The target is a bacterial AraC-like DNA-binding protein.

Target sequence: MQKNDKFNVNLERFAFLTGRSLSAFKRDFKKIFNETPNRWLIKRRLQEALFLIKEKKQRPTDIYIDLGFEDLSHFSFAFKKEFGISASSLS

Starting binder sequence: MSREEIRRKIDELEEEIIRYGRLFREKFGDSLDDDEIPEEVVELYKMLFESGFEKIFYEELLSN

Computed backbone of the complex, before any changes:
Amino acid sequence: MQKNDKFNVNLERFAFLTGRSLSAFKRDFKKIFNETPNRWLIKRRLQEALFLIKEKKQRPTDIYIDLGFEDLSHFSFAFKKEFGISASSLS
Amino acid sequence: MSREEIRRKIDELEEEIIRYGRLFREKFGDSLDDDEIPEEVVELYKMLFESGFEKIFYEELLSN
Repeated sequence: MQKNDKFNVNLERFAFLTGRSLSAFKRDFKKIFNETPNRWLIKRRLQEALFLIKEKKQRPTDIYIDLGFEDLSHFSFAFKKEFGISASSLS
Repeated sequence: MSREEIRRKIDELEEEIIRYGRLFREKFGDSLDDDEIPEEVVELYKMLFESGFEKIFYEELLSN
């Protein structure tokens, strides 16, 4: 199962558990977190990348696909935008 | 963490997610306005999402 599919299934489940429609839940999410659920997920996957690079010493080229990024350039840009440093400078 | 410790953590997070969802329904149910979200609701959303995402993270560790 794709990682995006797992995230979408969990969003529907959270809406169900809270008693809200999925669309109301997404609006509430954006109000609270000031971003869409998909953007929030991207930030969490970048946090995972930071951990794997700093603590597990894995290279960006070895992990970006498993984290759901389609290419290394997109990953590298998003990582630097999120953390202010390049992923390669940590390895 | 051992695989057994990861599984135990996943179970704990699942219980938290169900509890936060039930608490949300009991306290607020259909009464929430789209324009005003009380701070208590914000905290419950944060707990629900943090627990849910953490659970997904550990589930991915087990599958790898």

All structures and outcomes here were computed by structure prediction, and none was measured.

## Round 1: positions 45 and 57

Tyr45Arg + Phe57Asn placed the binder below the starting design in predicted binding. In the binder's second helix, Tyr45 had packed against target Phe25, Asp28 and Ile32 and hydrogen-bonded to Asp28, while Phe57 lay against target Glu48. The variant could not be positioned reliably. Replacing rings with polar groups probably cost packing, though neither edit could be blamed individually.

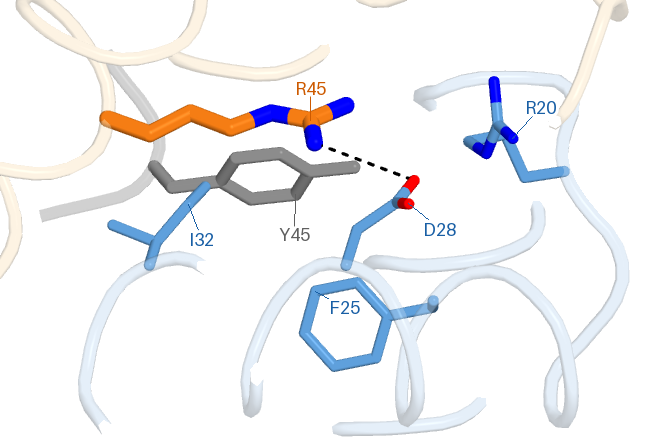
Tyr45Arg near target Arg20, Phe25, Asp28 and Ile32, with the old side chain gray, the new one orange and target residues blue. Only one of the repeated predictions is pictured each time, with dashes for its possible hydrogen bonds; only those that persist from model to model count as bonds in the text.

## Round 2: position 22

With Arg22Lys, predicted affinity held about steady. Both side chains, on the binder's first helix, only grazed target Leu17, so the swap preserved the charge and disturbed little. The starting sequence remained the working design.

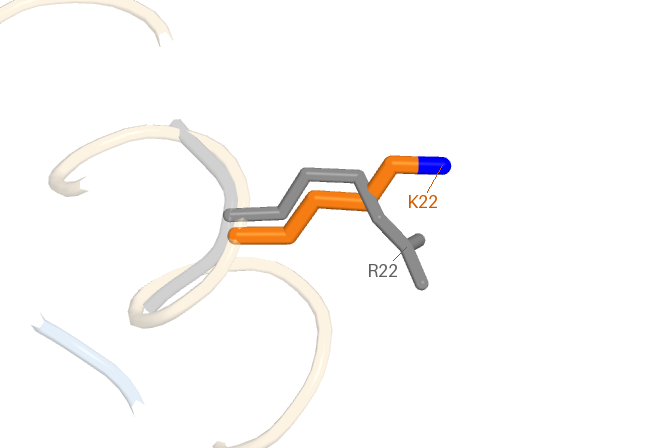
Arg22Lys, with no target residue near enough to be drawn.

## Round 3: positions 45 and 49

When Tyr45Phe + Phe49Trp was introduced, the predicted verdict was a large improvement. Phe45 gave up the hydrogen bond to target Asp28 but added packing against Phe29 and Phe33. Trp49, a turn along the helix, kept the contacts with target Leu11, Phe14, Phe25, Phe29 and Phe33 and also reached Phe7 and Trp40. Fuller coverage of this hydrophobic patch plausibly outweighed the lost bond. Both edits entered the working design.

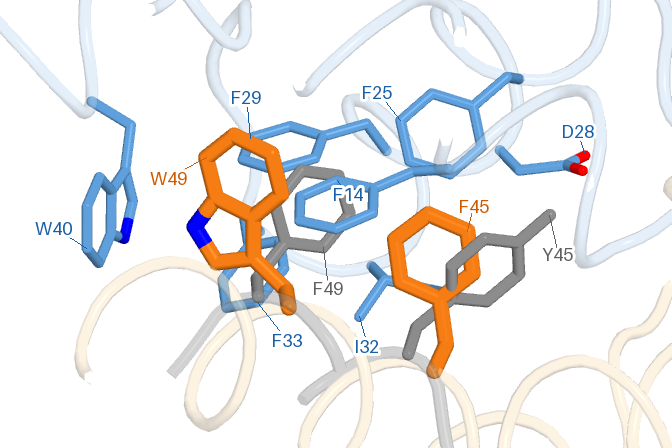
Tyr45Phe + Phe49Trp among target Phe14, Phe25, Asp28, Phe29, Ile32, Phe33 and Trp40.

## Round 4: positions 14 and 17

Glu14Ile + Ile17Thr left the modelled hold far looser than the working design's, and the pair was dropped. On the first helix, Glu14 had formed a salt bridge with target Arg13, and Ile17 had packed against target Phe14. No trustworthy complex emerged. Isoleucine cannot pair with a charge and threonine offers less nonpolar surface, so either loss could have mattered.

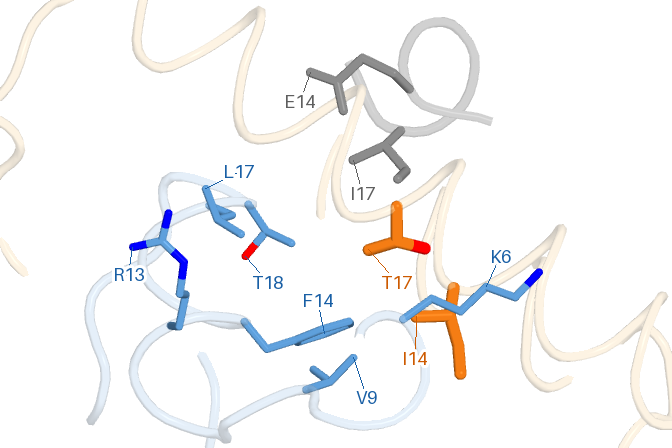
Glu14Ile + Ile17Thr near target Lys6, Val9, Arg13, Phe14, Leu17 and Thr18.

## Round 5: position 52

Gly52Met yielded a binder predicted to grip less firmly, and was not kept. Glycine, in the second helix, had just brushed target Phe14, whereas methionine packed against it and Asn10. Added contact did not explain the decline. The larger side chain may have crowded a close fit, since binder Ile37 also lost target Ile32.

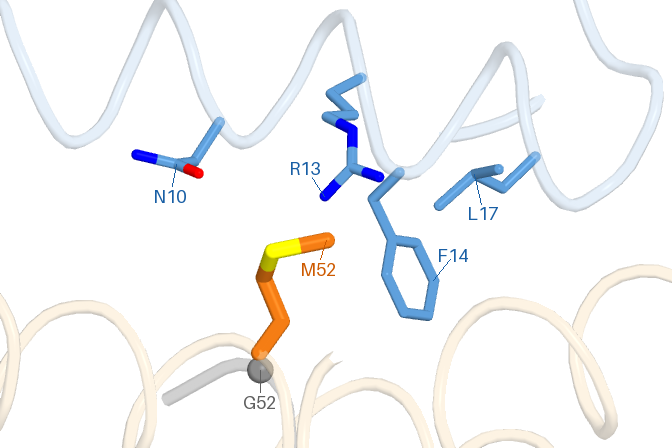
Gly52Met beside target Asn10, Arg13, Phe14 and Leu17.

## Round 6: positions 17 and 24

Ile17Pro + Phe24Ile fell below the working design in predicted binding and was discarded. Pro17 abandoned target Phe14 and merely skimmed Leu17. Ile24 kept target Thr18 but lost Arg20, and binder Glu14 lost its salt bridge. Proline lacks the backbone NH that a helix needs, so distortion of the first helix may have compounded the thinner packing.

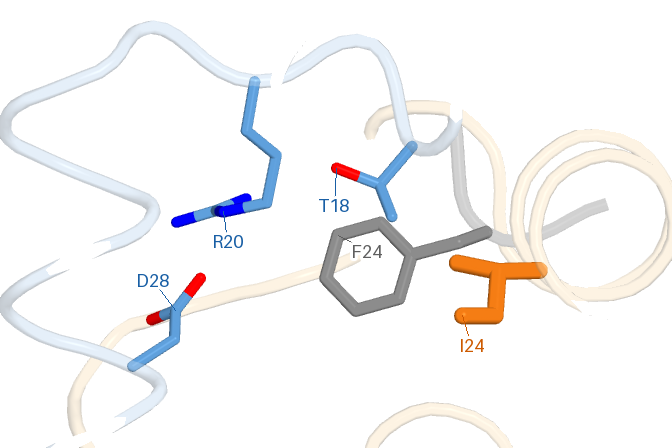
Phe24Ile near target Thr18, Arg20 and Asp28.

## Round 7: positions 22 and 34

Arg22Tyr + Asp34Glu was predicted to bind about as well as the working design, which stayed unchanged. Tyr22 remained at the fringe of target Leu17. In the binder's loop, Glu34 kept a backbone hydrogen bond to target Lys31 but lost the salt bridges to Arg20 and Arg27. It also escaped the like charge of target Asp28, which perhaps compensated.

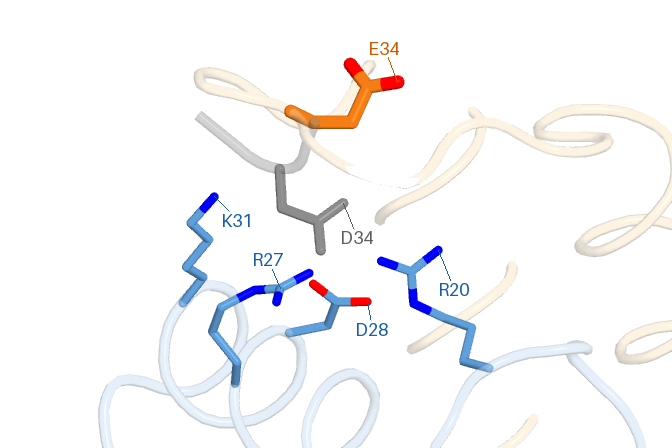
Asp34Glu near target Arg20, Arg27, Asp28 and Lys31.

## Round 8: positions 14 and 45

With Glu14Arg + Phe45Met, predicted affinity fell sharply, and both edits were dropped. No reliable binding arrangement was found. Arg14 would put a positive charge where glutamate had paired with target Arg13, and flexible methionine replaced a flat ring seated against target Phe25, Phe29 and Phe33. Either could have been costly.

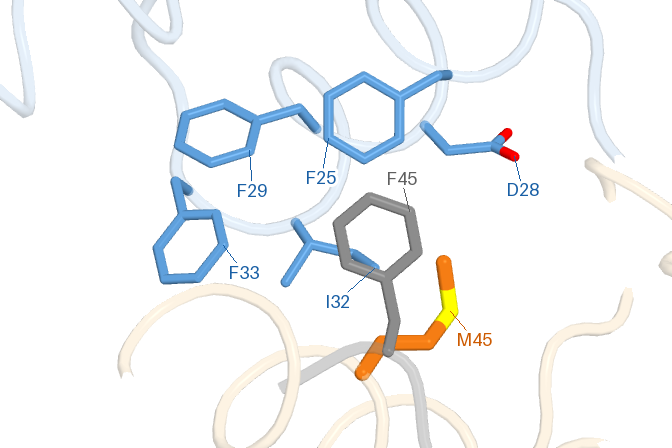
Phe45Met near target Phe25, Asp28, Phe29, Ile32 and Phe33.

## Round 9: positions 32 and 49

When Leu32Val + Trp49Phe was introduced, the computed verdict was impairment, so the working design stood. Loop position 32 had only glancing contact with target Arg20, before and after. Phe49 retained much of the aromatic patch but lost target Leu11 and Phe25. The smaller ring was the likelier cause, hinting that tryptophan had contributed in round 3.

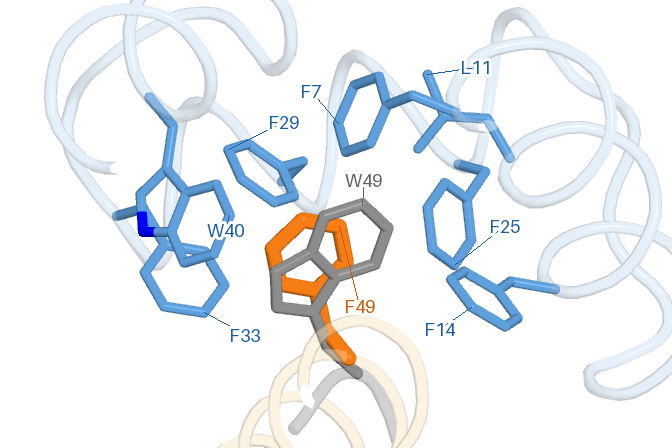
Trp49Phe among target Phe7, Leu11, Phe14, Phe25, Phe29, Phe33 and Trp40.

## Round 10: positions 35 and 53

Asp35Ile + Phe53Val tightened the predicted hold, and both edits joined the working design. In the loop, Asp35 had scarcely reached target Lys31, and Ile35 made no lasting contact. On the second helix, Val53 kept target Trp40 and Leu41 but released Arg44. Meanwhile binder Trp49 gained target Val9 and Leu41, and binder Glu50 met Trp40. A smaller residue at 53 may have let the helix settle closer, although it was not tested alone.

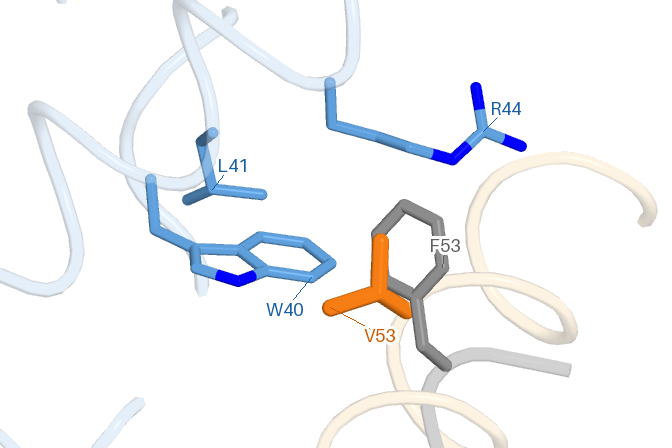
Phe53Val beside target Trp40, Leu41 and Arg44.

## Round 11: positions 46 and 50

Lys46Leu + Glu50Arg yielded a binder expected to grip far less firmly, and was set aside. On the second helix, Lys46 had packed against target Ile32 and Phe33, and Glu50 against Trp40. The binder now docked differently, with Leu46 grazing target Leu17 and Arg50 finding no consistent partner. Charged side chains can pack through their carbon stems, and these may have helped orient the helix.

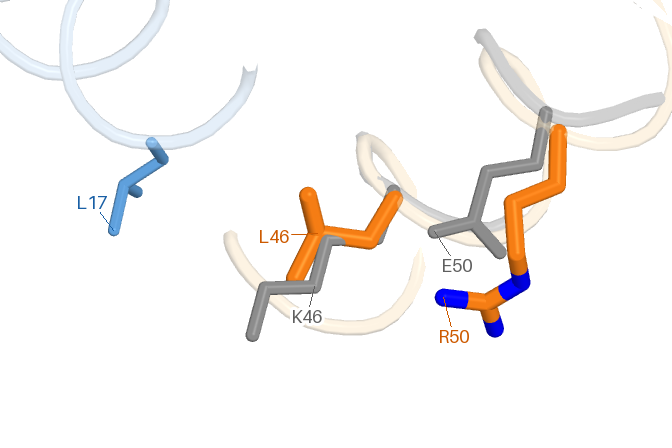
Lys46Leu + Glu50Arg near target Leu17, with the old binder laid onto the new pose.

## Round 12: positions 35 and 50

Ile35Phe + Glu50Ala landed far below the working design in predicted binding and was not retained. The complex could not be modelled with confidence. Ile35 had no regular partner to lose, whereas alanine removed most of the side chain lying against target Trp40. Together with round 11, this suggested that Glu50 mattered, without isolating it.

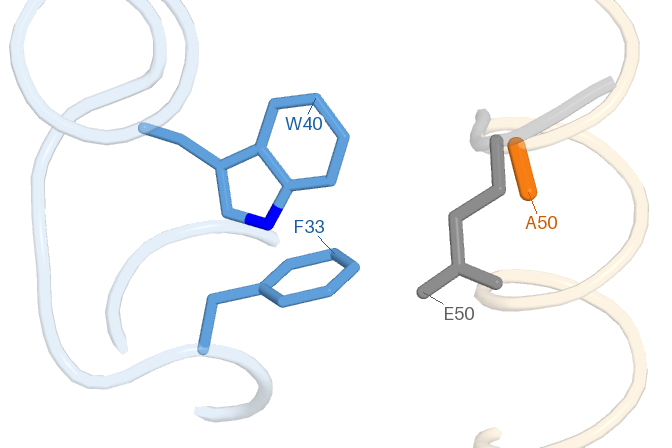
Glu50Ala near target Phe33 and Trp40, with the variant laid onto the earlier design's pose.

## Round 13: positions 25 and 57

With Arg25Phe + Phe57Asn, predicted affinity dropped steeply, and neither edit was kept. No dependable placement emerged. From the first helix, Arg25 had hydrogen-bonded to the backbone of target Leu17 and packed along Leu17, Thr18 and Gly19. Phenylalanine cannot supply that bond. Asn57 also removed a ring that by now rested against target Arg44 and Arg45, so the cause remained ambiguous.

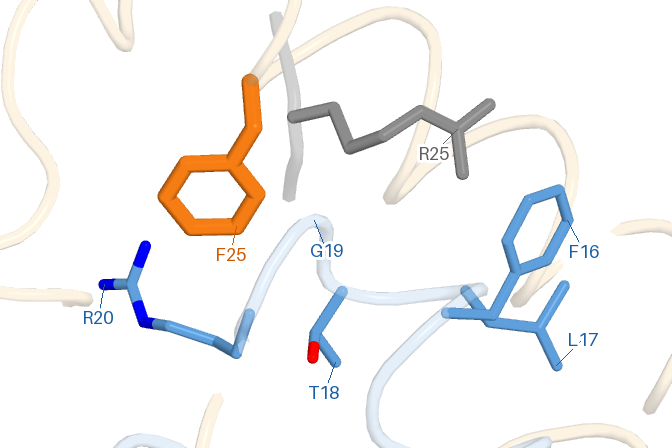
Arg25Phe near target Phe16, Leu17, Thr18, Gly19 and Arg20, with the variant laid onto the earlier design's pose.

## Round 14: position 49

When Trp49Ala was introduced, the predicted verdict was severe impairment, and tryptophan stayed. Its rings had spanned target Val9, Leu11, Phe14, Phe25, Phe29, Phe33, Pro37, Trp40 and Leu41. With only a methyl group there, no convincing complex was predicted. This lone edit marked Trp49 as a likely anchor.

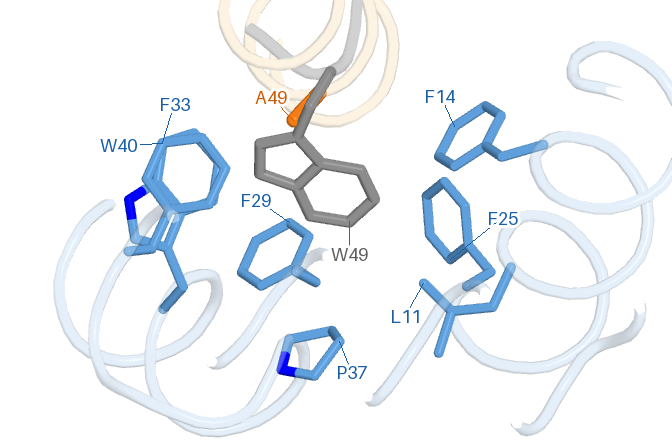
Trp49Ala among target Leu11, Phe14, Phe25, Phe29, Phe33, Pro37 and Trp40.

## Round 15: positions 37 and 49

Ile37Tyr + Trp49Leu loosened the modelled hold and was not adopted. In the loop, Tyr37 kept target Lys31, added packing with Asp28 and Ile32, and hydrogen-bonded to Asp28. Leu49 still touched the aromatic patch but lost target Val9, Leu11, Pro37 and Leu41. The loop's new contacts apparently could not offset a smaller anchor.

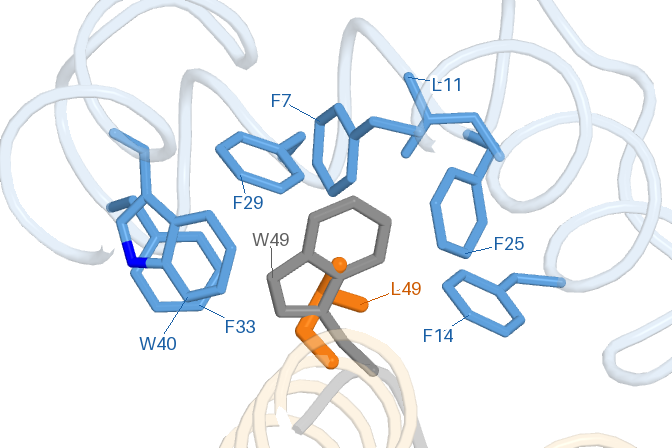
Trp49Leu among target Phe7, Leu11, Phe14, Phe25, Phe29, Phe33 and Trp40.

## Round 16: position 32

Leu32Asp yielded a binder predicted to grip more firmly, and was kept. Leucine had only brushed target Arg20. Aspartate hydrogen-bonded to the side chain and backbone of target Ser21, packed against Ser21 and Ala24, and made a backbone hydrogen bond to Arg27. Binder Asp33 and Asp34 also engaged Arg27, although Trp49 lost target Phe25. A short hydrogen-bond acceptor seemed to suit this polar edge better than leucine or valine.

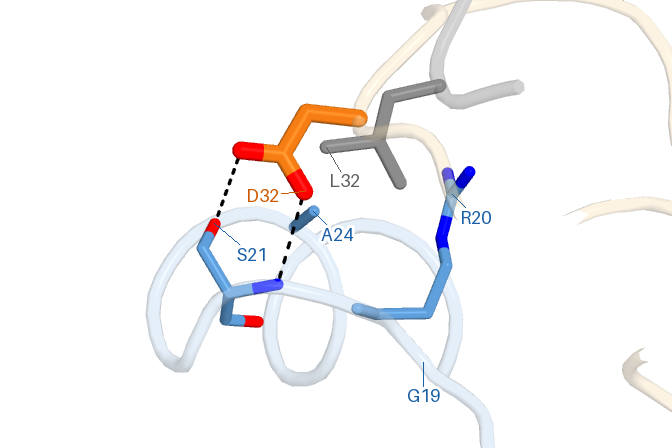
Leu32Asp beside target Gly19, Arg20, Ser21 and Ala24.

## What the target wants

The best design carried Leu32Asp + Asp35Ile + Tyr45Phe + Phe49Trp + Phe53Val. Its interface was confidently modelled, and its predicted binding was far better than at the start.

Final binder sequence: MSREEIRRKIDELEEEIIRYGRLFREKFGDSDDDIEIPEEVVELFKMLWESGVEKIFYEELLSN

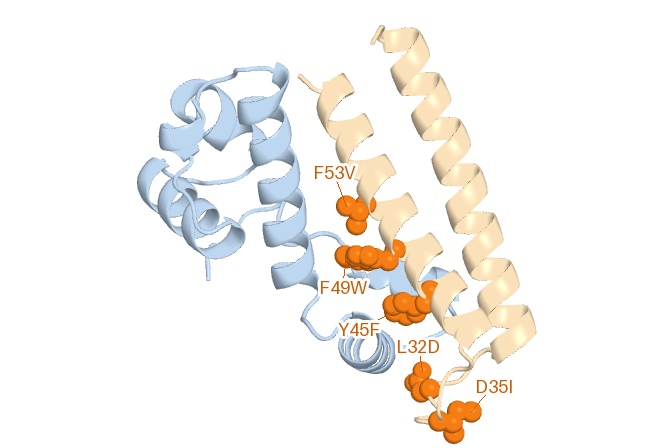
The final complex, with the target pale blue, the binder pale orange and side chains that differ from the start as orange spheres.

Above all, the predictions favored filling the target's aromatic patch from the binder's second helix, with tryptophan at 49 and phenylalanine at 45. A compact hydrophobic residue sufficed at 53. Around this core they favored polar partners: binder Asp32 for target Ser21 and Arg27, Glu14 for target Arg13, and Arg25 for the backbone of target Leu17. Binder Ile17, Phe24, Lys46, Glu50 and Phe57 also looked worth keeping, although only Asp32 among these surrounding residues was tested alone. Position 22 tolerated change.

The predictions disfavored shrinking Trp49, placing methionine at 52, and combinations that removed the ring at 45, put proline in the first helix or reversed the charge at 14 or 50.